User: An exposed β-strand edge offers backbone hydrogen bonds, but a binder must also suit the mix of greasy and charged side chains around it. How does a 93-residue minibinder manage that on a thioesterase from Rhodospirillales?

Target: MTHTAKPDLKNPAVYPHWCRETLRYCDTDQQGHINNVAFSVFCETGRTQFLLEPDRPLTPPGTFMVIARLVLDFIGEIHWPGEVRIGTGVTGIGRSSFHLGQGVFVGDRCVAIADSVLVLADQQTRRSTPLPDDLRARVEAMMITVPA

Starting binder: SLYVNALGLRPIPGENFFAEKADDKDEAIEKIAKAAKKGDADKAEDIYEDEFFDGGLALSEKEFEKIAKILTEALIEKNKDRNVIILFVPAPI

A model of the two together, with the target as the first chain:
Amino acid sequence: MTHTAKPDLKNPAVYPHWCRETLRYCDTDQQGHINNVAFSVFCETGRTQFLLEPDRPLTPPGTFMVIARLVLDFIGEIHWPGEVRIGTGVTGIGRSSFHLGQGVFVGDRCVAIADSVLVLADQQTRRSTPLPDDLRARVEAMMITVPA
Amino acid sequence: SLYVNALGLRPIPGENFFAEKADDKDEAIEKIAKAAKKGDADKAEDIYEDEFFDGGLALSEKEFEKIAKILTEALIEKNKDRNVIILFVPAPI
Repeated sequence: MTHTAKPDLKNPAVYPHWCRETLRYCDTDQQGHINNVAFSVFCETGRTQFLLEPDRPLTPPGTFMVIARLVLDFIGEIHWPGEVRIGTGVTGIGRSSFHLGQGVFVGDRCVAIADSVLVLADQQTRRSTPLPDDLRARVEAMMITVPA
Repeated sequence: SLYVNALGLRPIPGENFFAEKADDKDEAIEKIAKAAKKGDADKAEDIYEDEFFDGGLALSEKEFEKIAKILTEALIEKNKDRNVIILFVPAPI
């Protein structure tokens, strides 16, 4: 696995990709806070909008991508109403896998960070398979940057 | 087909993503457990990824559950002063 120095995922300036979600009242708990399950949904929105394009398959035919691990760190509370921003970028690239780093923000205040491992696998052999050159280049282009 | 998981997602129903065939995994699992016992969660995870994702060793469901428990316990200890959720999802192998 090729890693850069670990970026500060709480710093909104590191992310190359952003999306937004409007907070839903149904996600609040009795204390008026957005419940923890909703944070994982925000992260999913960020990953899917970052990775998926309607007319461009992410993976070659006969392969598929799975998330193998998620660590979600809850930093601050979110109160309804409002919206969050989700930053997503690549933090590491292996032979058959890559890491995504994400941050969830209310304005510029970081309320959660996530670290995910995604693995490319062959449908027939059921083994991990190397990232093809074009997919590797796409993932490399989305590496989180360290601000100057 | 493509899918991306997050907390609360599940594998496609009816799919078995675990590889059947045994490689010699006992040494890799022992290295993971040893690193985790020393409190080095990052090293334990690196060994797991290097052997099973990038190295291509196959996992059974029972082996995955054992490794996921070891790694989860190590990550919880590393983050004991933080409020975290840790989720391991089977990679198809």

Expert: It pairs a strand with the target's Ala68 to Phe74 stretch, while a helix sets binder Phe53 against target Ala68, Val117 and Val119. All structures and binding effects here are computed, not measured.

User: Binder Leu7 has no stable contact, and Leu87 makes a backbone hydrogen bond with target Leu70. Should L7F with L87P be avoided?

Expert: Yes, predicted binding drops, and no reliable pose emerges. Proline lacks a backbone NH and may disrupt strand pairing, though either substitution could be responsible.

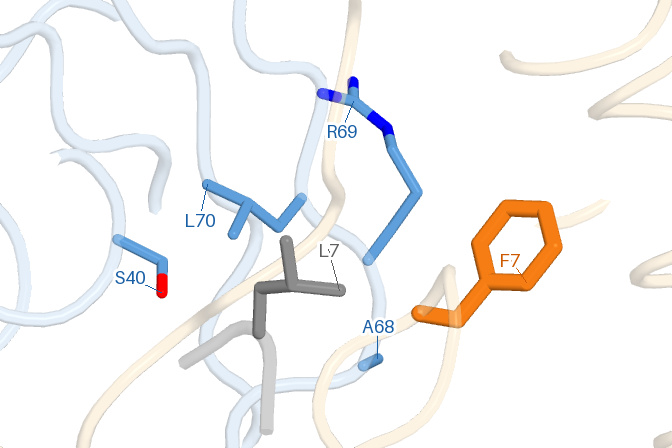
L7F overlaid on the earlier pose, with the old side chain gray, the new one orange, and target Ser40, Ala68, Arg69 and Leu70 blue. Dashes in these pictures mark polar contacts in a single prediction; a bond that most other predictions lack is treated as absent in the text.

User: Binder Ser1, like Leu7, has no lasting partner. Does S1K with L7F strengthen binding?

Expert: No, modelled binding gets weaker, again with an uncertain pose. The shared Phe7 is a suspect, but it is never tested alone.

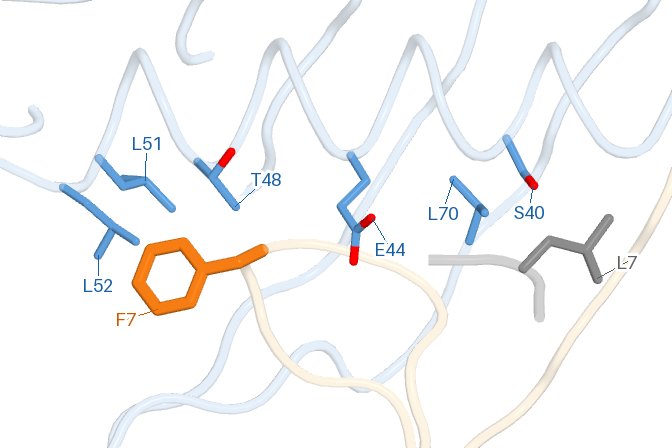
L7F overlaid on the earlier pose, with target Ser40, Glu44, Thr48, Leu51, Leu52 and Leu70.

User: Binder Ala6 grazes target Arg47 and Ile67, and Leu87 pairs with target Leu70. Is A6E with L87E an upgrade?

Expert: No, it's a predicted downgrade. Two new carboxylates may be costly near nonpolar surface, but there is no dependable pose to confirm that.

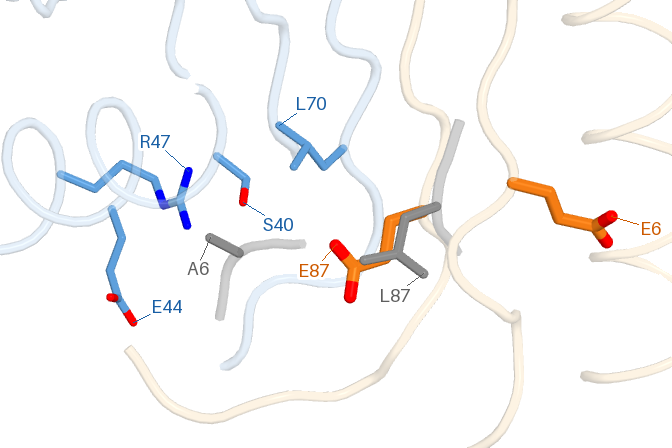
A6E and L87E overlaid on the earlier pose, with target Ser40, Glu44, Arg47 and Leu70.

User: Binder Ile85 pairs with the target's Leu72 backbone and rests on its Phe74. Is binding enhanced by I85V?

Expert: No, it's essentially unaltered in the prediction, so the starting design remains the incumbent, the best so far. Valine keeps both contacts, suggesting the lost methyl group is dispensable.

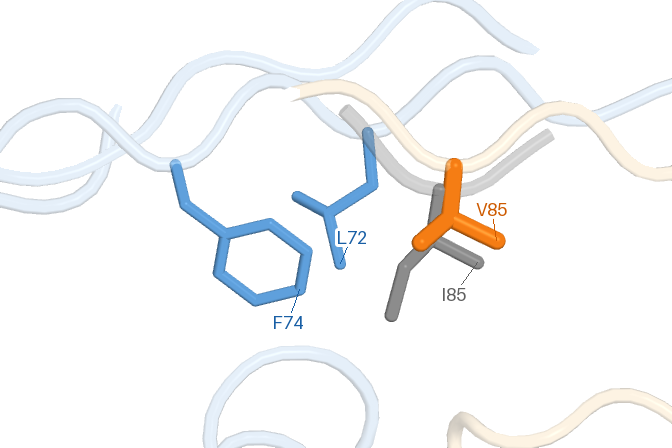
I85V with target Leu72 and Phe74.

User: Binder Val89 touches target Ala68 and bonds to its backbone. Quick question: does V89F make it bind better?

Expert: Yes, predicted binding goes up, and V89F is carried forward. Phe89 keeps the hydrogen bond and lies across target Ile67 and Ala68, so the ring probably buries more nonpolar surface. Binder Tyr3 also engages target Arg126, which loses its salt bridge to binder Glu15.

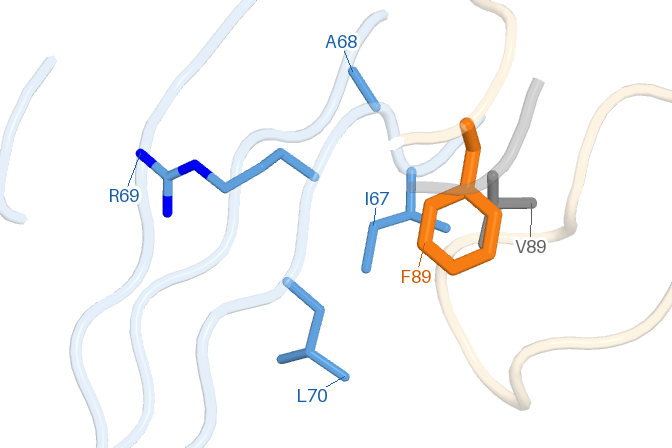
V89F with target Ile67, Ala68, Arg69 and Leu70.

User: Binder Ala6 now hydrogen-bonds to target Arg47 and Met65 and nestles against Met65, Val66, Ile67 and Leu118. Binder Asp46 brushes target His3. Should A6L with D46E be avoided?

Expert: Yes, computed binding drops. Leu6 only skims target Ser40 and Glu44, Glu46 grazes target Met1, and binder Tyr3 loses contacts. Leucine may be too large for alanine's niche, though its effect isn't isolated.

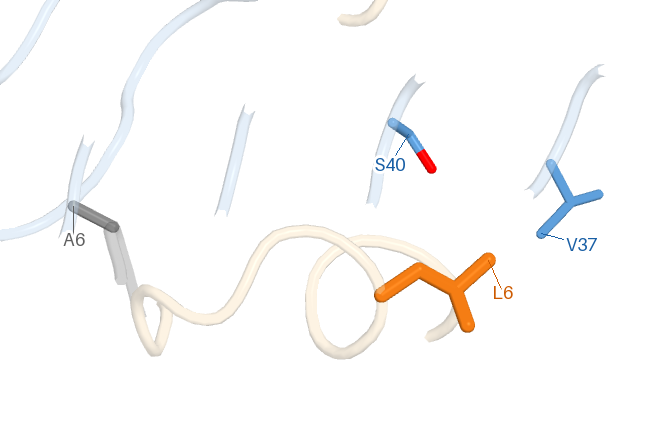
A6L with target Val37 and Ser40, the old binder overlaid on the new pose.

User: Binder Leu87 pairs with target Leu70, while Pro90 lightly touches target Val66 and Ile67. Does L87Q with P90F strengthen binding?

Expert: Yes, it's predicted to, and both join the incumbent. Gln87 keeps the backbone bond and Phe90 covers target Val66. The pose shifts, linking binder Asp23 to target Arg127 and binder Phe52 to target Ser128, while binder Tyr3 loses contacts. Added aromatic packing may help, but the credit belongs to the pair.

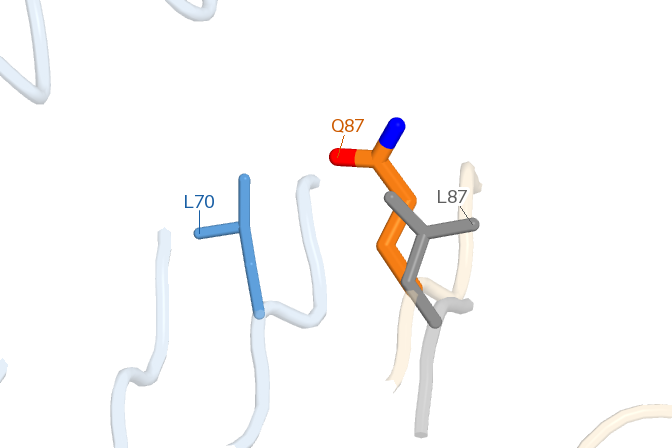
L87Q with target Leu70.

User: Binder Phe89 now spans target Ile67 through Leu70. Is F89D an upgrade over the incumbent?

Expert: No, it's a modelled downgrade. Asp89 retains the backbone bond to target Ala68 but loses the packing, suggesting that strand pairing is only part of this position's contribution.

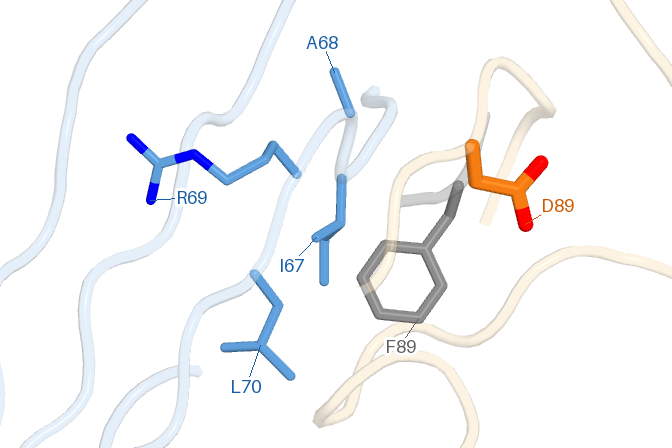
F89D with target Ile67, Ala68, Arg69 and Leu70.

User: Binder Val4 has no regular partner, and Ile85 still meets the target's Leu72 backbone and Phe74. Is binding enhanced by the V4A, I85L variant?

Expert: Yes, predicted binding is enhanced, and both are kept. Leu85 preserves those contacts and adds packing against target Leu72, although binder Asp23 loses its salt bridge. Leucine branches farther from the backbone and may fit better. Ala4 makes no stable contact but could contribute indirectly.

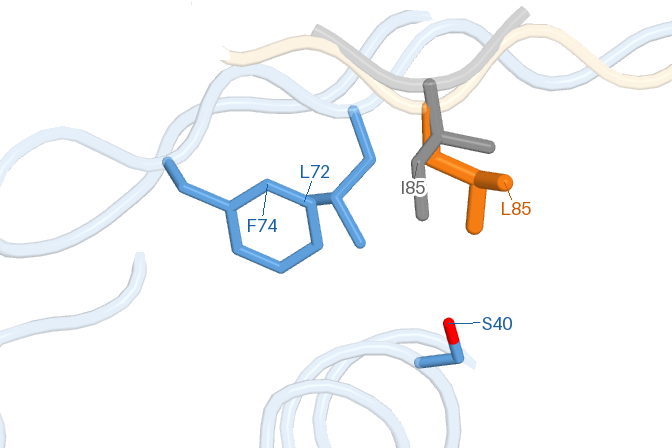
I85L with target Ser40, Leu72 and Phe74.

User: Binder Ala58 sits against target Arg127. Does A58L make it bind better?

Expert: No, it's expected to bind far worse. Leu58 still touches that arginine, but binder Phe17 loses target Arg126 and binder Phe52 loses target Ser128. The extra bulk probably pries this target loop away from the binder.

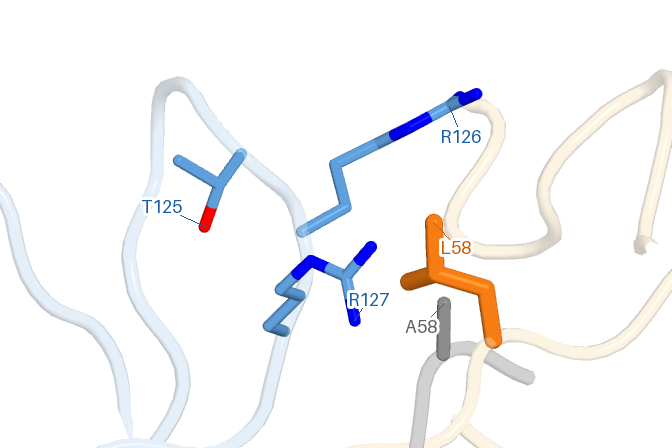
A58L with target Thr125, Arg126 and Arg127.

User: Binder Gln87 pairs with the backbone of target Leu70. Should Q87I be avoided?

Expert: Yes, modelled binding drops. Ile87 makes the same bond, so the contacts don't explain the loss.

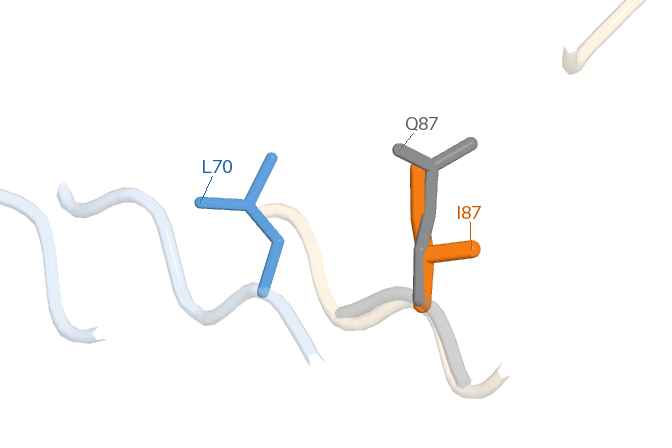
Q87I with target Leu70.

User: Binder Gly14 lacks a steady partner, and Asp42 now just grazes target Lys6. Does G14L with D42G strengthen binding?

Expert: No, computed binding gets weaker. Neither new residue holds the target, and binder Phe52 and Ala58 lose target Ser128 and Arg127, despite new packing elsewhere. Glycine may loosen the helix at position 42, or leucine may restrict the loop at 14.

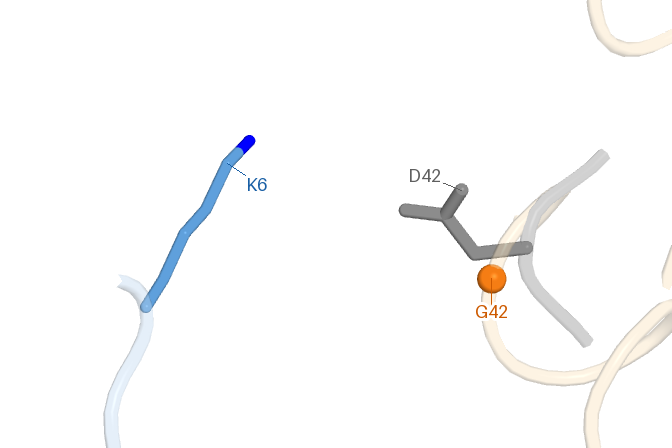
D42G with target Lys6.

User: Binder Tyr3 now has no stable contact, while Ile93 pairs with the target's Met65 backbone and touches its Met65 and Ile67. Is Y3W with I93R an upgrade?

Expert: No, it's a large predicted downgrade. Neither new residue settles on the target, the pose shifts, and contacts with target Arg127 and Ser128 are lost. Replacing a hydrophobic anchor with a charge is the likelier cause, though Trp3 may share the blame.

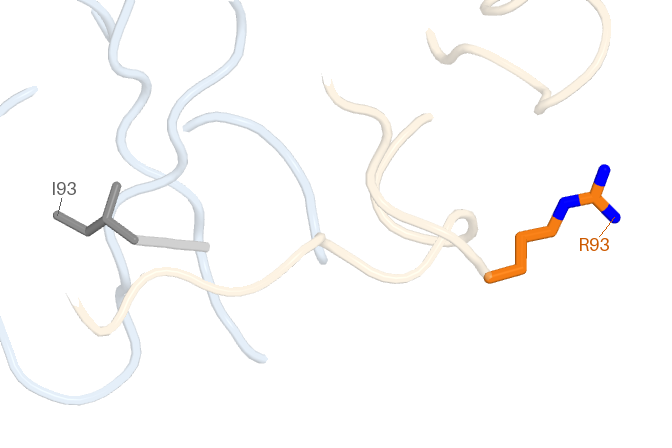
I93R with the old binder overlaid on the new pose and no target residue near enough to draw.

User: Binder Pro92 rests on target Phe64. Is binding enhanced by P92Y?

Expert: No, it's diminished in the prediction. Tyr92 meets target Val66 and Val119 instead, and the binder moves, giving up contacts along target Arg126 to Ser128. Proline's compact, rigid ring may keep the tail aligned.

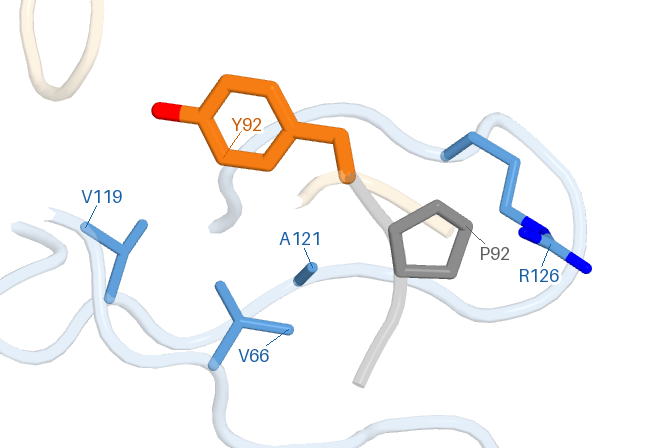
P92Y with target Val66, Val119, Ala121 and Arg126, the old binder overlaid on the new pose.

User: Binder Arg82 lies against target Asp73 in a salt bridge. Does R82I make it bind better?

Expert: No, predicted binding is far worse, with no trustworthy pose. Isoleucine cannot pair with a carboxylate, so the result suggests that the bridge secures this end of the strand.

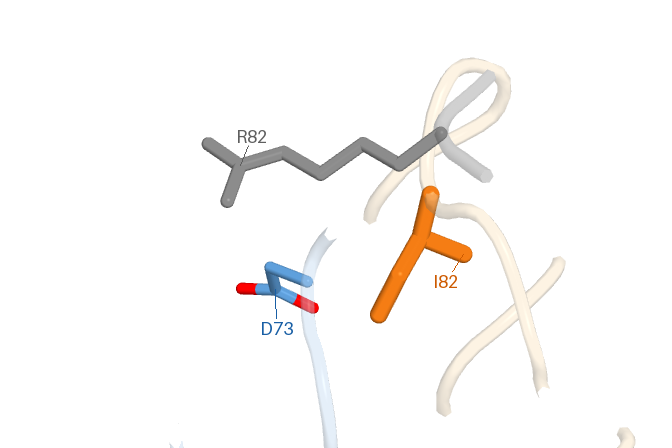
R82I with target Asp73.

User: Binder Leu2 has no persistent contact. Should L2K be avoided?

Expert: Not necessarily; it's computed to be neutral, and the incumbent stays. Lys2 finds no partner either, which may be why the charge is tolerated.

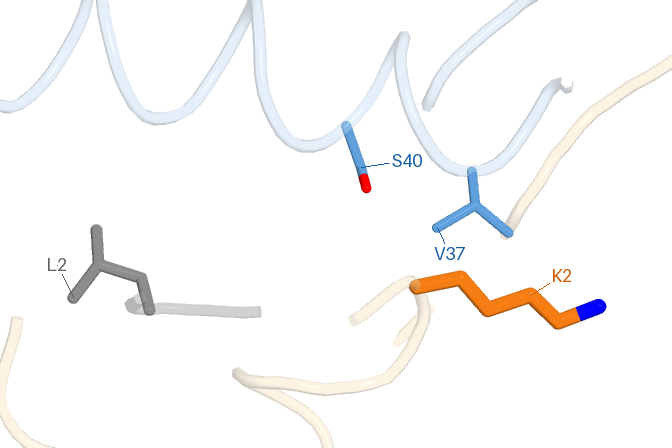
L2K with target Val37 and Ser40, the old binder overlaid on the new pose.

User: Binder Leu7 still has no lasting contact. Does L7P strengthen binding?

Expert: Yes, modelled binding strengthens, and L7P is kept. Pro7 has no steady partner either, but binder Asp23 regains its salt bridge to target Arg127. Proline may favor a useful loop shape, although direct contacts don't explain the gain.

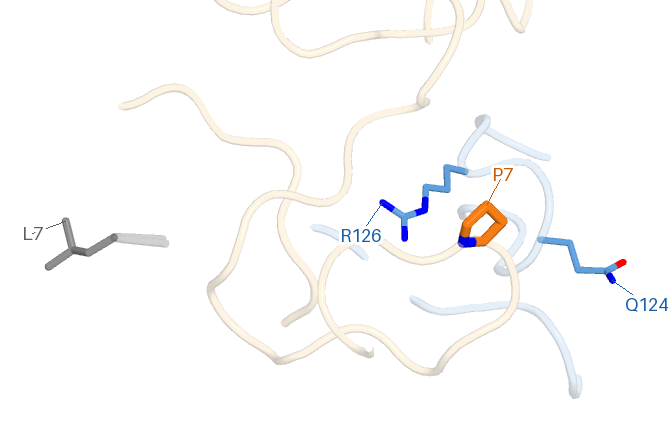
L7P with target Gln124 and Arg126, the old binder overlaid on the new pose.

User: Binder Ala58 still leans on target Arg127. Is A58Q an upgrade over the incumbent?

Expert: No, it's a steep predicted downgrade. Gln58 adds a hydrogen bond to that arginine, but the pose shifts and binder Phe17 loses target Phe64, Gln123 and Arg126. Both greasy leucine and polar glutamine fare badly here, which points to size as the problem.

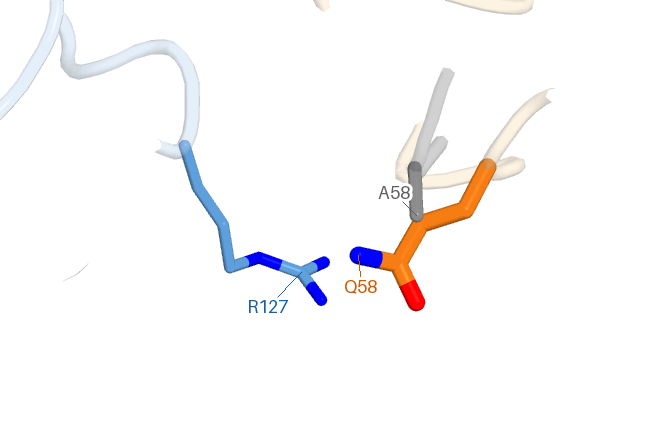
A58Q with target Arg127.

User: Which design comes out best?

Expert: The one carrying V4A, L7P, I85L, L87Q, V89F and P90F. It is predicted to bind far better than the start, with a confidently modelled interface.

Final binder: SLYANAPGLRPIPGENFFAEKADDKDEAIEKIAKAAKKGDADKAEDIYEDEFFDGGLALSEKEFEKIAKILTEALIEKNKDRNVLIQFFFAPI

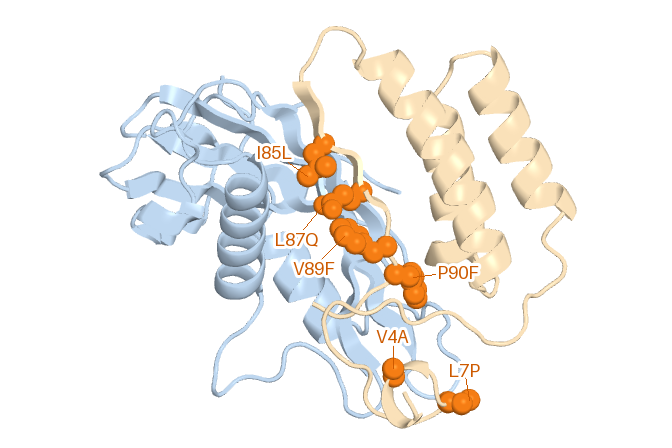
The final complex, with the target pale blue, the binder pale orange and side chains that differ from the start as orange spheres.

User: What does this target want from a binder?

Expert: The predictions favor extended backbone pairing, with binder residues 83, 85, 87, 89, 91 and 93 bonding to target Phe74, Leu72, Leu70, Ala68, Ile67 and Met65, respectively. Along that binder stretch they favor arginine at 82 for target Asp73, an aromatic ring at 89, glutamine over isoleucine at 87, compact proline at 92 and probably a hydrophobic residue at 93. Binder Leu85 and Phe90 add nonpolar packing, though each arrives with another substitution.

Beside the strand, the binder's helix supplies Glu45 for target Arg69, Glu49 for target His99, Phe53 for target Val117 and Val119, and Asp54 for target Arg95 to Ser97, all untested by substitution. Binder Phe17, Asp23, Phe52, Gly56 and a small Ala58 hold the target's Arg126 to Ser128 loop, perhaps helped indirectly by Pro7.

The predictions argue against bulk at binder positions 58 and 92, a carboxylate at 89, losing the charge at 82 and, less certainly, proline within the paired strand or a charge at 93. They favor new contacts that leave the hold on that target loop intact.